Nanobody variants against the HicA toxin

HicA is the toxin of a bacterial toxin-antitoxin pair. The site considered here combines helical surface with nearby loops and a little strand, offering hydrophobic side chains, exposed backbone and positive charges.

Target sequence: MSVQKRKRELLRLAQAICPAATIEHSGHHLQITIRGPNGSRKVFCASTAGDHRDTKNIKRDILGAARATGLIAVNNNDRT

Starting nanobody sequence: QVQLVETGGGLVQAGGSLRLSCAASGRSISNYNMAWFRQAPGTEREFVALIAAGGGTNYADSVKGRFVISRDNDKNMAYLQMNSLKSEDTAIYYCGALDVPLLSDDYDGDPEYYWGQGTQVTVSS

Modelled complex:
């Protein structure tokens, strides 16, 4: 998978969680910036890895950043 | 399935104000992050504002200080108050909703926003 295709796919995943997310390619790494009410966090990943297990780890890191920046509210199970 | 309908668009003079409404049906929005995006002809869809299920907000730099996002969970509504409008704000505005439980570490699916069909905002100079 090309770096450009991976970058586009990861950006799409990040923006589904954080609409203001951006992604940059630097050397062997992609840097995803997650922005929320409480600030921003960066998520780093390899520019060339591309299987679904790698994507699962990246998603987990993005969700962690989303919590840290306030995009995911406390008490995720509130459904009223 | 949540369904979203945007209203409140129209023609307004530069410097004026509009209030957009997003009516949700099918499910309560209390567990959803709500967002507004916009798209002008020949451009990609652009993030405008987000209000998290817990009430925290985030704005694009281009609208910060001029636009205010809000929600009324009892009425199942989200709103975008747009003040000090500029010609650059001309676009179709879309309301979006993301189910917060889909953002859980335990959820293996891909998160997706549900989108409305959009409402046109035109700012004349």
């Amino acid at each position: 998978m090309s770096v450009q295709k991976r970058k586009r796919e990861l950006l799409r995943l990040a923006q589904a969680i954080c609409p203001a997310a951006t992604i940059e390619h630097s050397g062997h790494h992609l840097q995803i910036t997650i922005r929320g009410p409480n600030g921003s966090r960066k998520v780093f990943c390899a520019s060339t890895a591309g299987d679904h297990r790698d994507t699962k780890n990246i998603k987990r890191d993005i969700l962690g950043a989303a919590r840290a920046t306030g995009l995911i509210a406390v008490n995720n199970n509130d459904r009223t | 399935q949540v369904q979203l309908v945007e209203t409140g668009g129209g023609l307004v003079q530069a410097g004026g104000s509009l209030r957009l409404s997003c009516a949700a049906s099918g499910r309560s929005i209390s567990n959803y992050n709500m967002a507004w995006f916009r798209q002008a002809p020949g451009t990609e869809r652009e993030f405008v504002a987000l209000i998290a299920a817990g009430g925290g907000t985030n704005y694009a730099d281009s609208v910060k200080g001029r636009f205010v996002i809000s929600r009324d969970n009892d009425k199942n509504m989200a709103y975008l108050q747009m003040n000090s409008l500029k010609s650059e704000d001309t676009a179709i505005y879309y309301c979006g909703a993301l189910d917060v439980p889909l953002l859980s570490d335990d959820y293996d699916g891909d998160p997706e926003y549900y989108w409305g069909q959009g409402t046109q905002v035109t700012v004349s100079s």

All structures and binding outcomes here come from computation, not experiment. Numbering runs sequentially along each chain, without an antibody scheme. Edits are always to the nanobody, and each variant is built from and compared with the parent, the best design so far.

1. Problem: Ala52, in the CDR2 loop, only grazes target Gly70 and Leu71. Is Ala52Val predicted to harm binding? Solution: No, it is predicted to help, and the variant becomes the parent. Val52 rests against target Pro37 and Leu71. Better hydrophobic filling probably outweighs the packing lost at binder Leu50 and Tyr113.

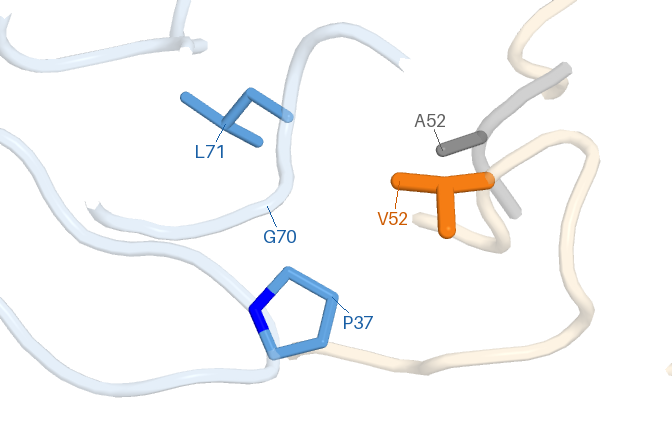
Ala52Val is shown with the old side chain gray, the new one orange, and target Pro37, Gly70 and Leu71 blue. Throughout, dashed lines are the polar contacts of just the one model drawn; the discussion ignores those that don't recur across predictions.

2. Problem: Asn31 in CDR1 has no lasting contact with HicA. What is the expected outcome of Asn31Gly? Solution: Probably unchanged binding, so the parent stays. Glycine makes no steady contact either, suggesting that this side chain contributes little.

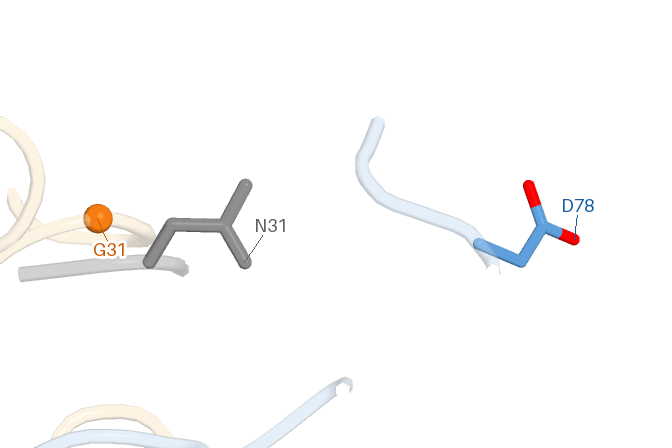
Asn31Gly is shown with target Asp78.

3. Problem: Asn33 in CDR1 hydrogen-bonds to the backbone of target Leu71. Is Asn33Lys predicted to improve on the parent? Solution: No, it is a large step backward. The model finds no reliable binding arrangement. Long, charged lysine probably cannot reproduce asparagine's bond.

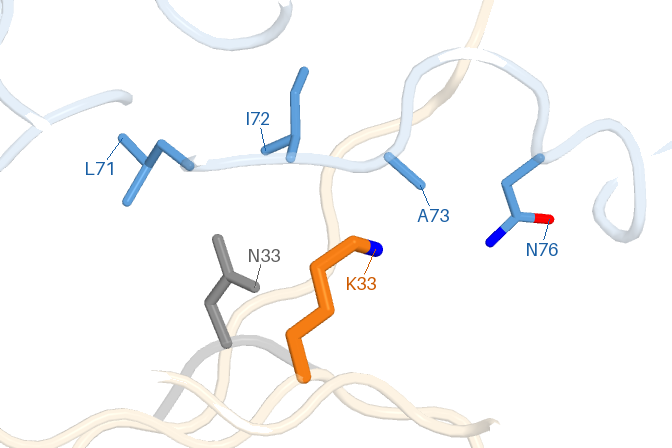
Asn33Lys is shown with target Leu71, Ile72, Ala73 and Asn76.

4. Problem: Pro111 in CDR3 lies against target Ile17. Does Pro111Trp enhance predicted binding? Solution: No, it is essentially unaltered, and proline stays. Tryptophan reaches target Leu13, Ala16, Ile17, Lys59, Ile62 and Leu63, while binder Leu103 gains contact with target Ile17. The contacts do not explain why this brings no benefit.

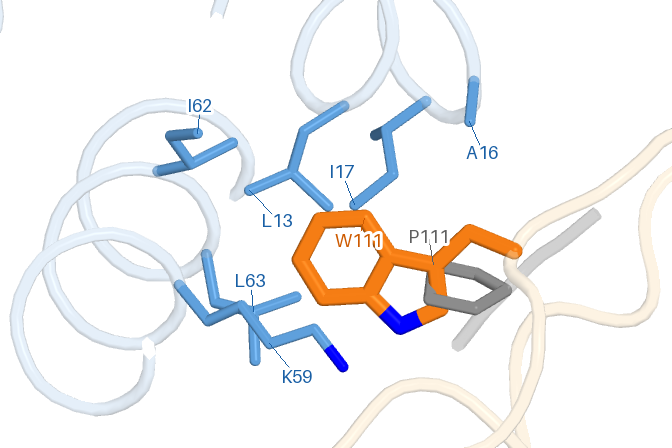
Pro111Trp is shown with target Leu13, Ala16, Ile17, Lys59, Ile62 and Leu63.

5. Problem: Tyr113 in CDR3 leans on target Pro19. Is Tyr113Leu a weaker or stronger partner for HicA? Solution: Apparently neither, by prediction, so the parent stays. Leucine merely brushes target Gln15. Gains elsewhere may compensate: binder Ala35 and Leu50 meet target Pro19, and binder Asn58 hydrogen-bonds to the backbone of target Gly36.

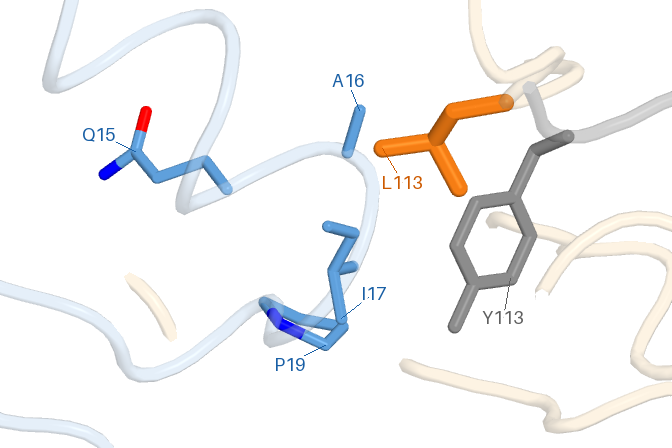
Tyr113Leu is shown with target Gln15, Ala16, Ile17 and Pro19.

6. Problem: The backbone of Gly109 in CDR3 hydrogen-bonds to target Lys59. What verdict would you give Gly109Asp? Solution: Neutral; computed binding is flat, and glycine stays. Aspartate forms no steady contact, and binder Pro111 leaves target Ile17. New packing between binder Tyr107 and target Leu63 may offset these losses.

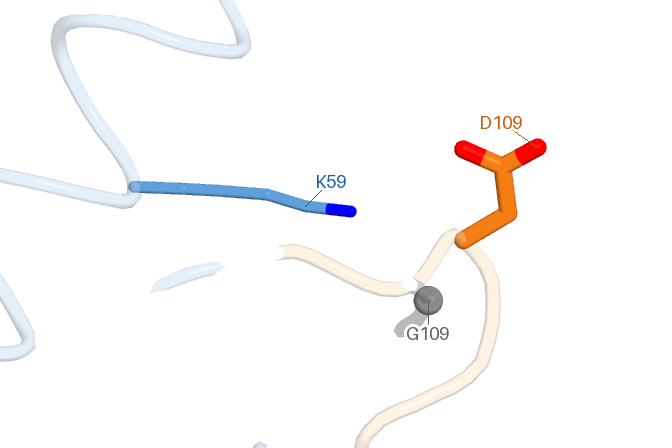
Gly109Asp is shown with target Lys59.

7. Problem: Binder Val52 contacts target Pro37 and Leu71, and binder Pro111 contacts target Ile17. Is Val52Leu+Pro111Gln deleterious to predicted binding? Solution: Yes, severely. No dependable complex emerges. Leucine may crowd a space that suits valine, or polar glutamine may suit the hydrophobic surface poorly, but their effects cannot be separated.

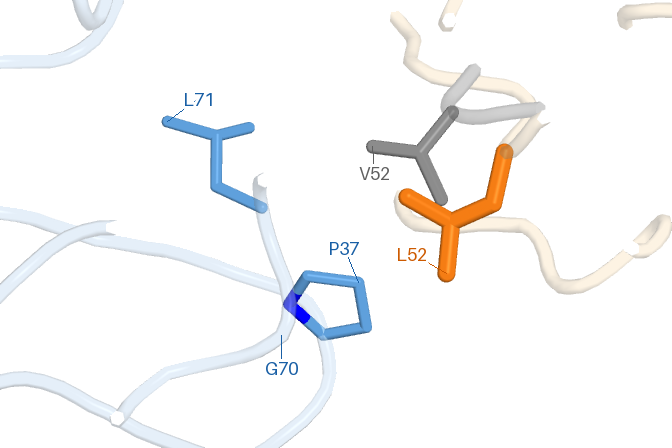
Val52Leu is shown with target Pro37, Gly70 and Leu71.

8. Problem: Leu50 in CDR2 lightly touches target Pro19 and Leu71, and Asp110 in CDR3 forms a salt bridge with target Lys59. What is the expected outcome of Leu50Lys+Asp110Tyr? Solution: Probably much diminished binding. The nanobody cannot be placed with confidence. Putting a charge beside hydrophobic residues, removing the salt bridge, or both could be responsible.

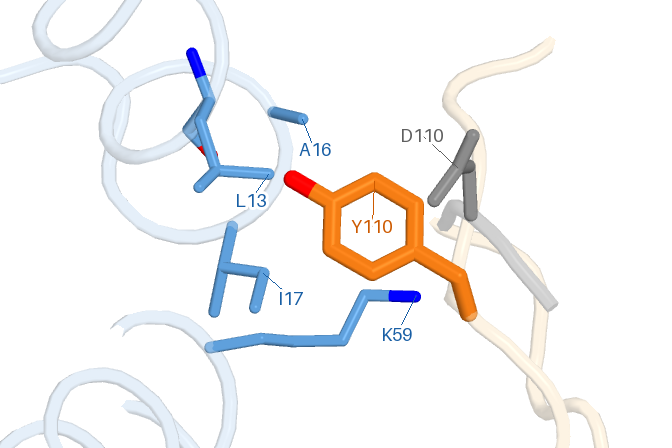
Asp110Tyr is laid onto the parent's pose with target Leu13, Ala16, Ile17 and Lys59.

9. Problem: Binder Leu50 skims target Pro19 and Leu71. Is Leu50Ala predicted to improve on the parent? Solution: No, it is a large step backward. The modelled complex becomes unreliable. Leucine's slight contacts do not explain so large a loss, but its bulk may support neighbouring nanobody side chains.

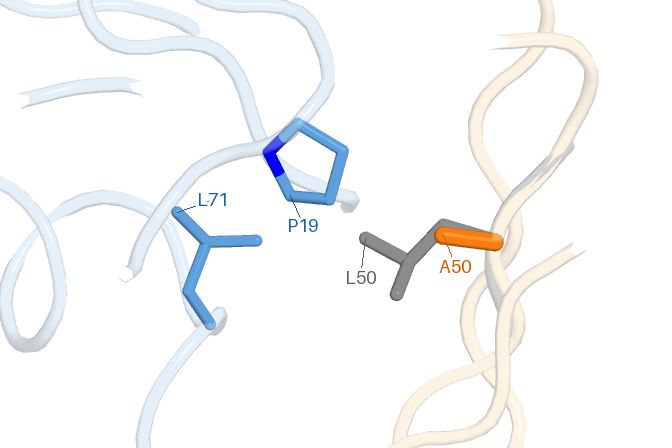
Leu50Ala is laid onto the parent's pose with target Pro19 and Leu71.

10. Problem: Binder Asn33 bonds to the backbone of target Leu71, while binder Leu50 grazes target Pro19 and Leu71. Does Asn33Asp+Leu50Ile enhance binding? Solution: No, predicted binding is greatly diminished. No convincing arrangement is found. Aspartate lacks asparagine's side-chain hydrogen-bond donor, and isoleucine branches closer to the backbone than leucine; either change could be the cause.

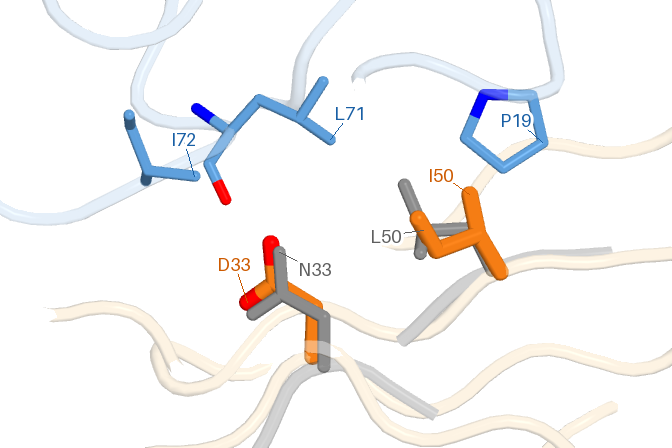
Asn33Asp+Leu50Ile is shown with target Pro19, Leu71 and Ile72.

11. Problem: The amide of binder Asn33 engages the backbone of target Leu71. Is Asn33Ser a weaker or stronger partner? Solution: Weaker, the prediction suggests. Its placement on HicA is uncertain. Serine can hydrogen-bond but may be too short, so reach and geometry seem to matter as well as polarity.

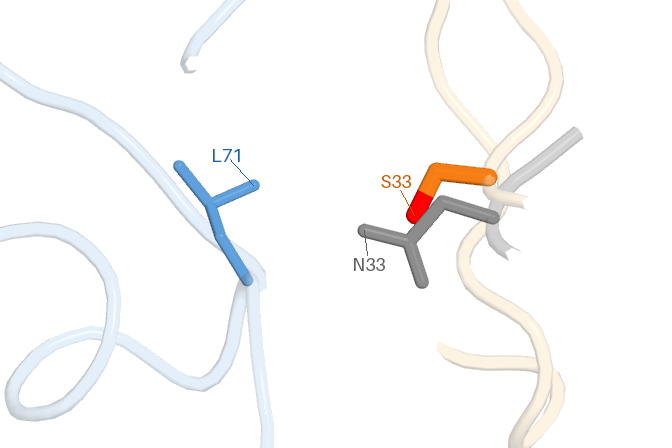
Asn33Ser is shown with target Leu71.

12. Problem: In CDR2, Leu50 just reaches target Pro19 and Leu71, while Gly54 has no steady contact. What verdict would you give Leu50Trp+Gly54Pro? Solution: Very unfavourable; computed binding falls sharply. There is no trustworthy complex to inspect. Tryptophan may be too bulky, or proline may distort the loop.

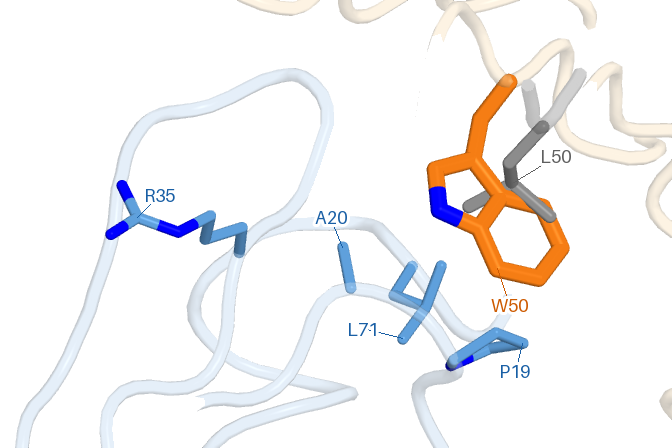
Leu50Trp is shown with target Pro19, Ala20, Arg35 and Leu71.

13. Problem: Asn58 in CDR2 makes only glancing contact with target Ala20, Arg35 and Gly36. Is Asn58Tyr deleterious to binding? Solution: No, it is predicted to be advantageous, and the variant becomes the parent. Tyrosine packs against those same residues, its broad ring probably covering surface that asparagine hardly reaches.

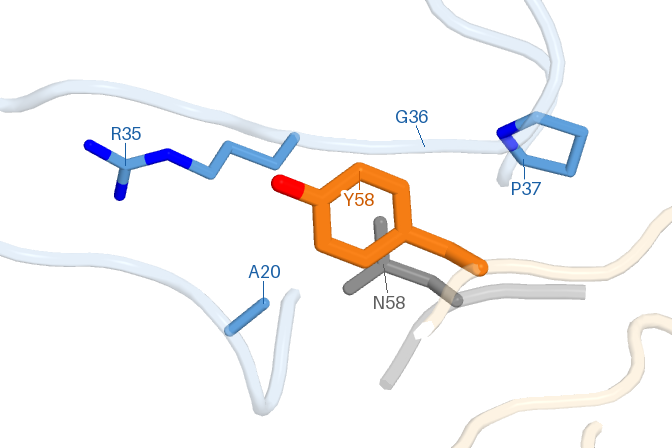
Asn58Tyr is shown with target Ala20, Arg35, Gly36 and Pro37.

14. Problem: In CDR3, Val100 contacts target Ile72, and Pro111 contacts target Ile17. What is the expected outcome of Val100Phe+Pro111Leu? Solution: Probably diminished binding. Both new residues keep the old partners, but binder Leu103 leaves target Leu63, and binder Tyr107 loses its backbone hydrogen bond to target Lys59. Either larger side chain may shift the loop.

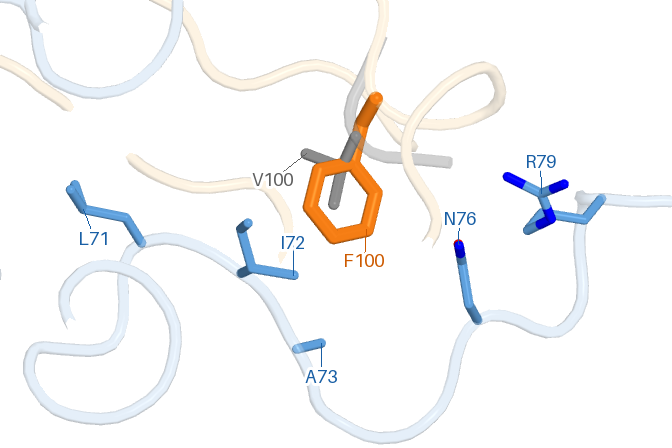
Val100Phe is shown with target Leu71, Ile72, Ala73, Asn76 and Arg79.

15. Problem: In CDR3, Pro101 has no lasting contact, while Tyr113 rests on target Ala16 and Pro19. Is Pro101Ala+Tyr113Trp predicted to improve on the parent? Solution: Yes, and both edits are carried forward. Trp113 keeps the packing and adds a hydrogen bond to the backbone of target Ala16, a plausible source of the gain. Ala101 makes no steady contact, though it could help through loop shape.

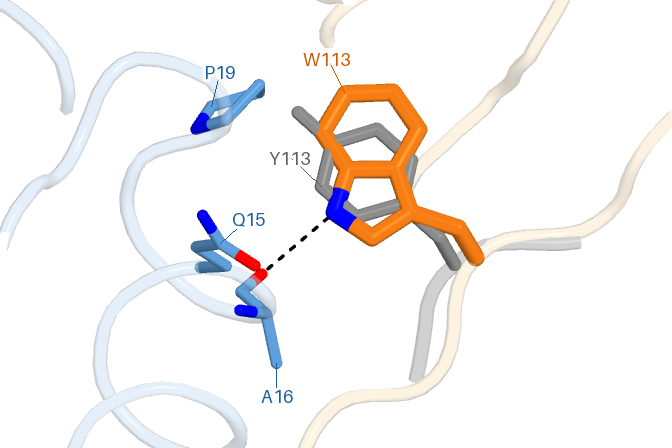
Tyr113Trp is shown with target Gln15, Ala16 and Pro19.

16. Problem: Binder Tyr58 covers target Ala20, Arg35 and Gly36. Does Tyr58Asn enhance binding? Solution: No, predicted binding is diminished, and tyrosine stays. Asparagine packs only against target Gly36, supporting the inference that the ring's wider coverage matters.

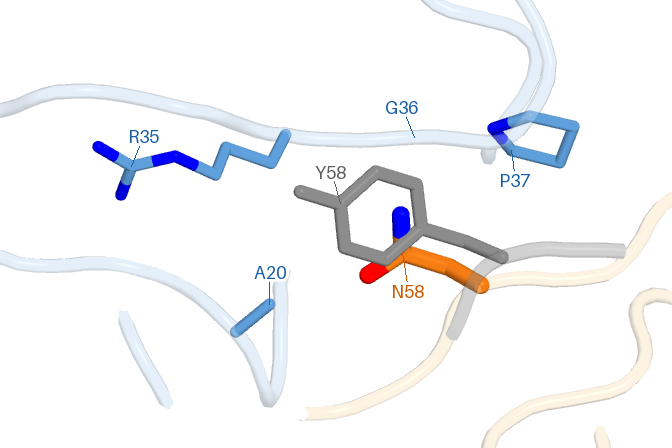
Tyr58Asn is shown with target Ala20, Arg35, Gly36 and Pro37.

17. Problem: Binder Tyr58 covers target Ala20, Arg35 and Gly36, while binder Trp113 lies on target Ala16 and Pro19 and bonds to the former's backbone. Is Tyr58Asn+Trp113Leu a weaker or stronger partner? Solution: Much weaker, by prediction. Asn58 touches target Gly36 and bonds to its backbone, but Leu113 only brushes target Gln15. New packing by binder Ala35, Leu98 and Pro111 does not make up the loss. The drop exceeds that of Tyr58Asn alone, suggesting that Trp113 makes its own contribution.

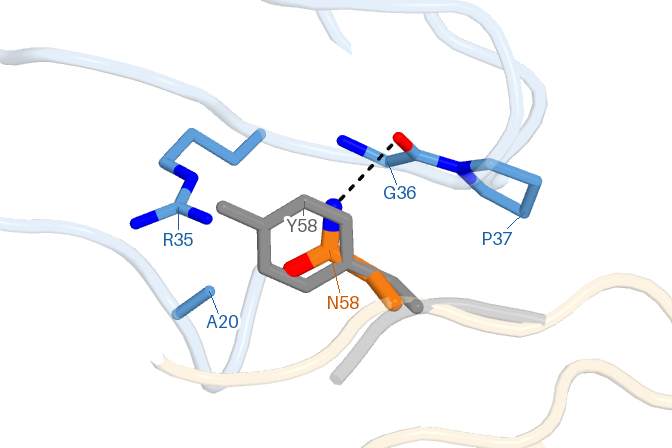
The Tyr58Asn edit of this pair is shown with target Ala20, Arg35, Gly36 and Pro37.

The best design is variant 15, carrying Ala52Val+Asn58Tyr+Pro101Ala+Tyr113Trp. It is predicted to bind far better than the starting nanobody, and its interface is modelled with confidence.

Final sequence: QVQLVETGGGLVQAGGSLRLSCAASGRSISNYNMAWFRQAPGTEREFVALIVAGGGTYYADSVKGRFVISRDNDKNMAYLQMNSLKSEDTAIYYCGALDVALLSDDYDGDPEWYWGQGTQVTVSS

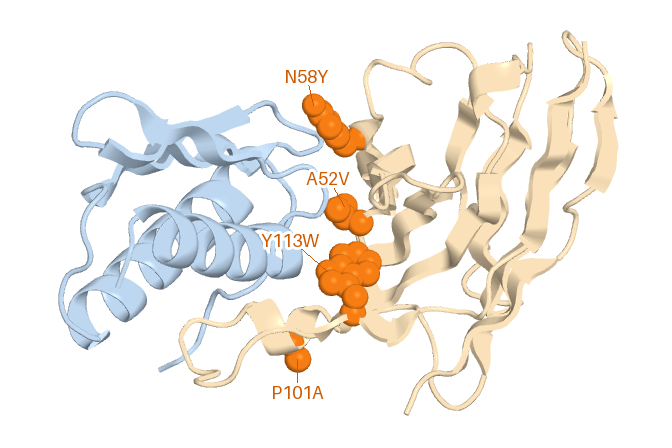
The final complex shows HicA in pale blue and the nanobody in pale orange, with side chains that differ from the start as orange spheres.

The predictions favor hydrophobic coverage combined with hydrogen bonds to HicA's backbone. On the binder, this means compact Val52 against target Pro37 and Leu71, aromatic Tyr58 across target Ala20, Arg35 and Gly36, and Trp113 on target Ala16 and Pro19, where it both packs and bonds. They also favor keeping binder Asn33 for its bond to target Leu71, and binder Leu50 despite its light contact.

Unedited binder residues complete the modelled interface. Framework Phe37 and Phe47 meet target Pro19, and binder Leu103 meets target Ile17 and Ile72. Binder Asp105 pairs with target Arg67, while the backbones of binder Tyr107 and Gly109 bond to target Lys59.

The predictions argue against lysine or serine at binder position 33 and against shrinking Leu50; every paired edit that replaces Leu50 also fares badly. Extra bulk at binder position 111 brings no computed gain, even when it touches more of HicA.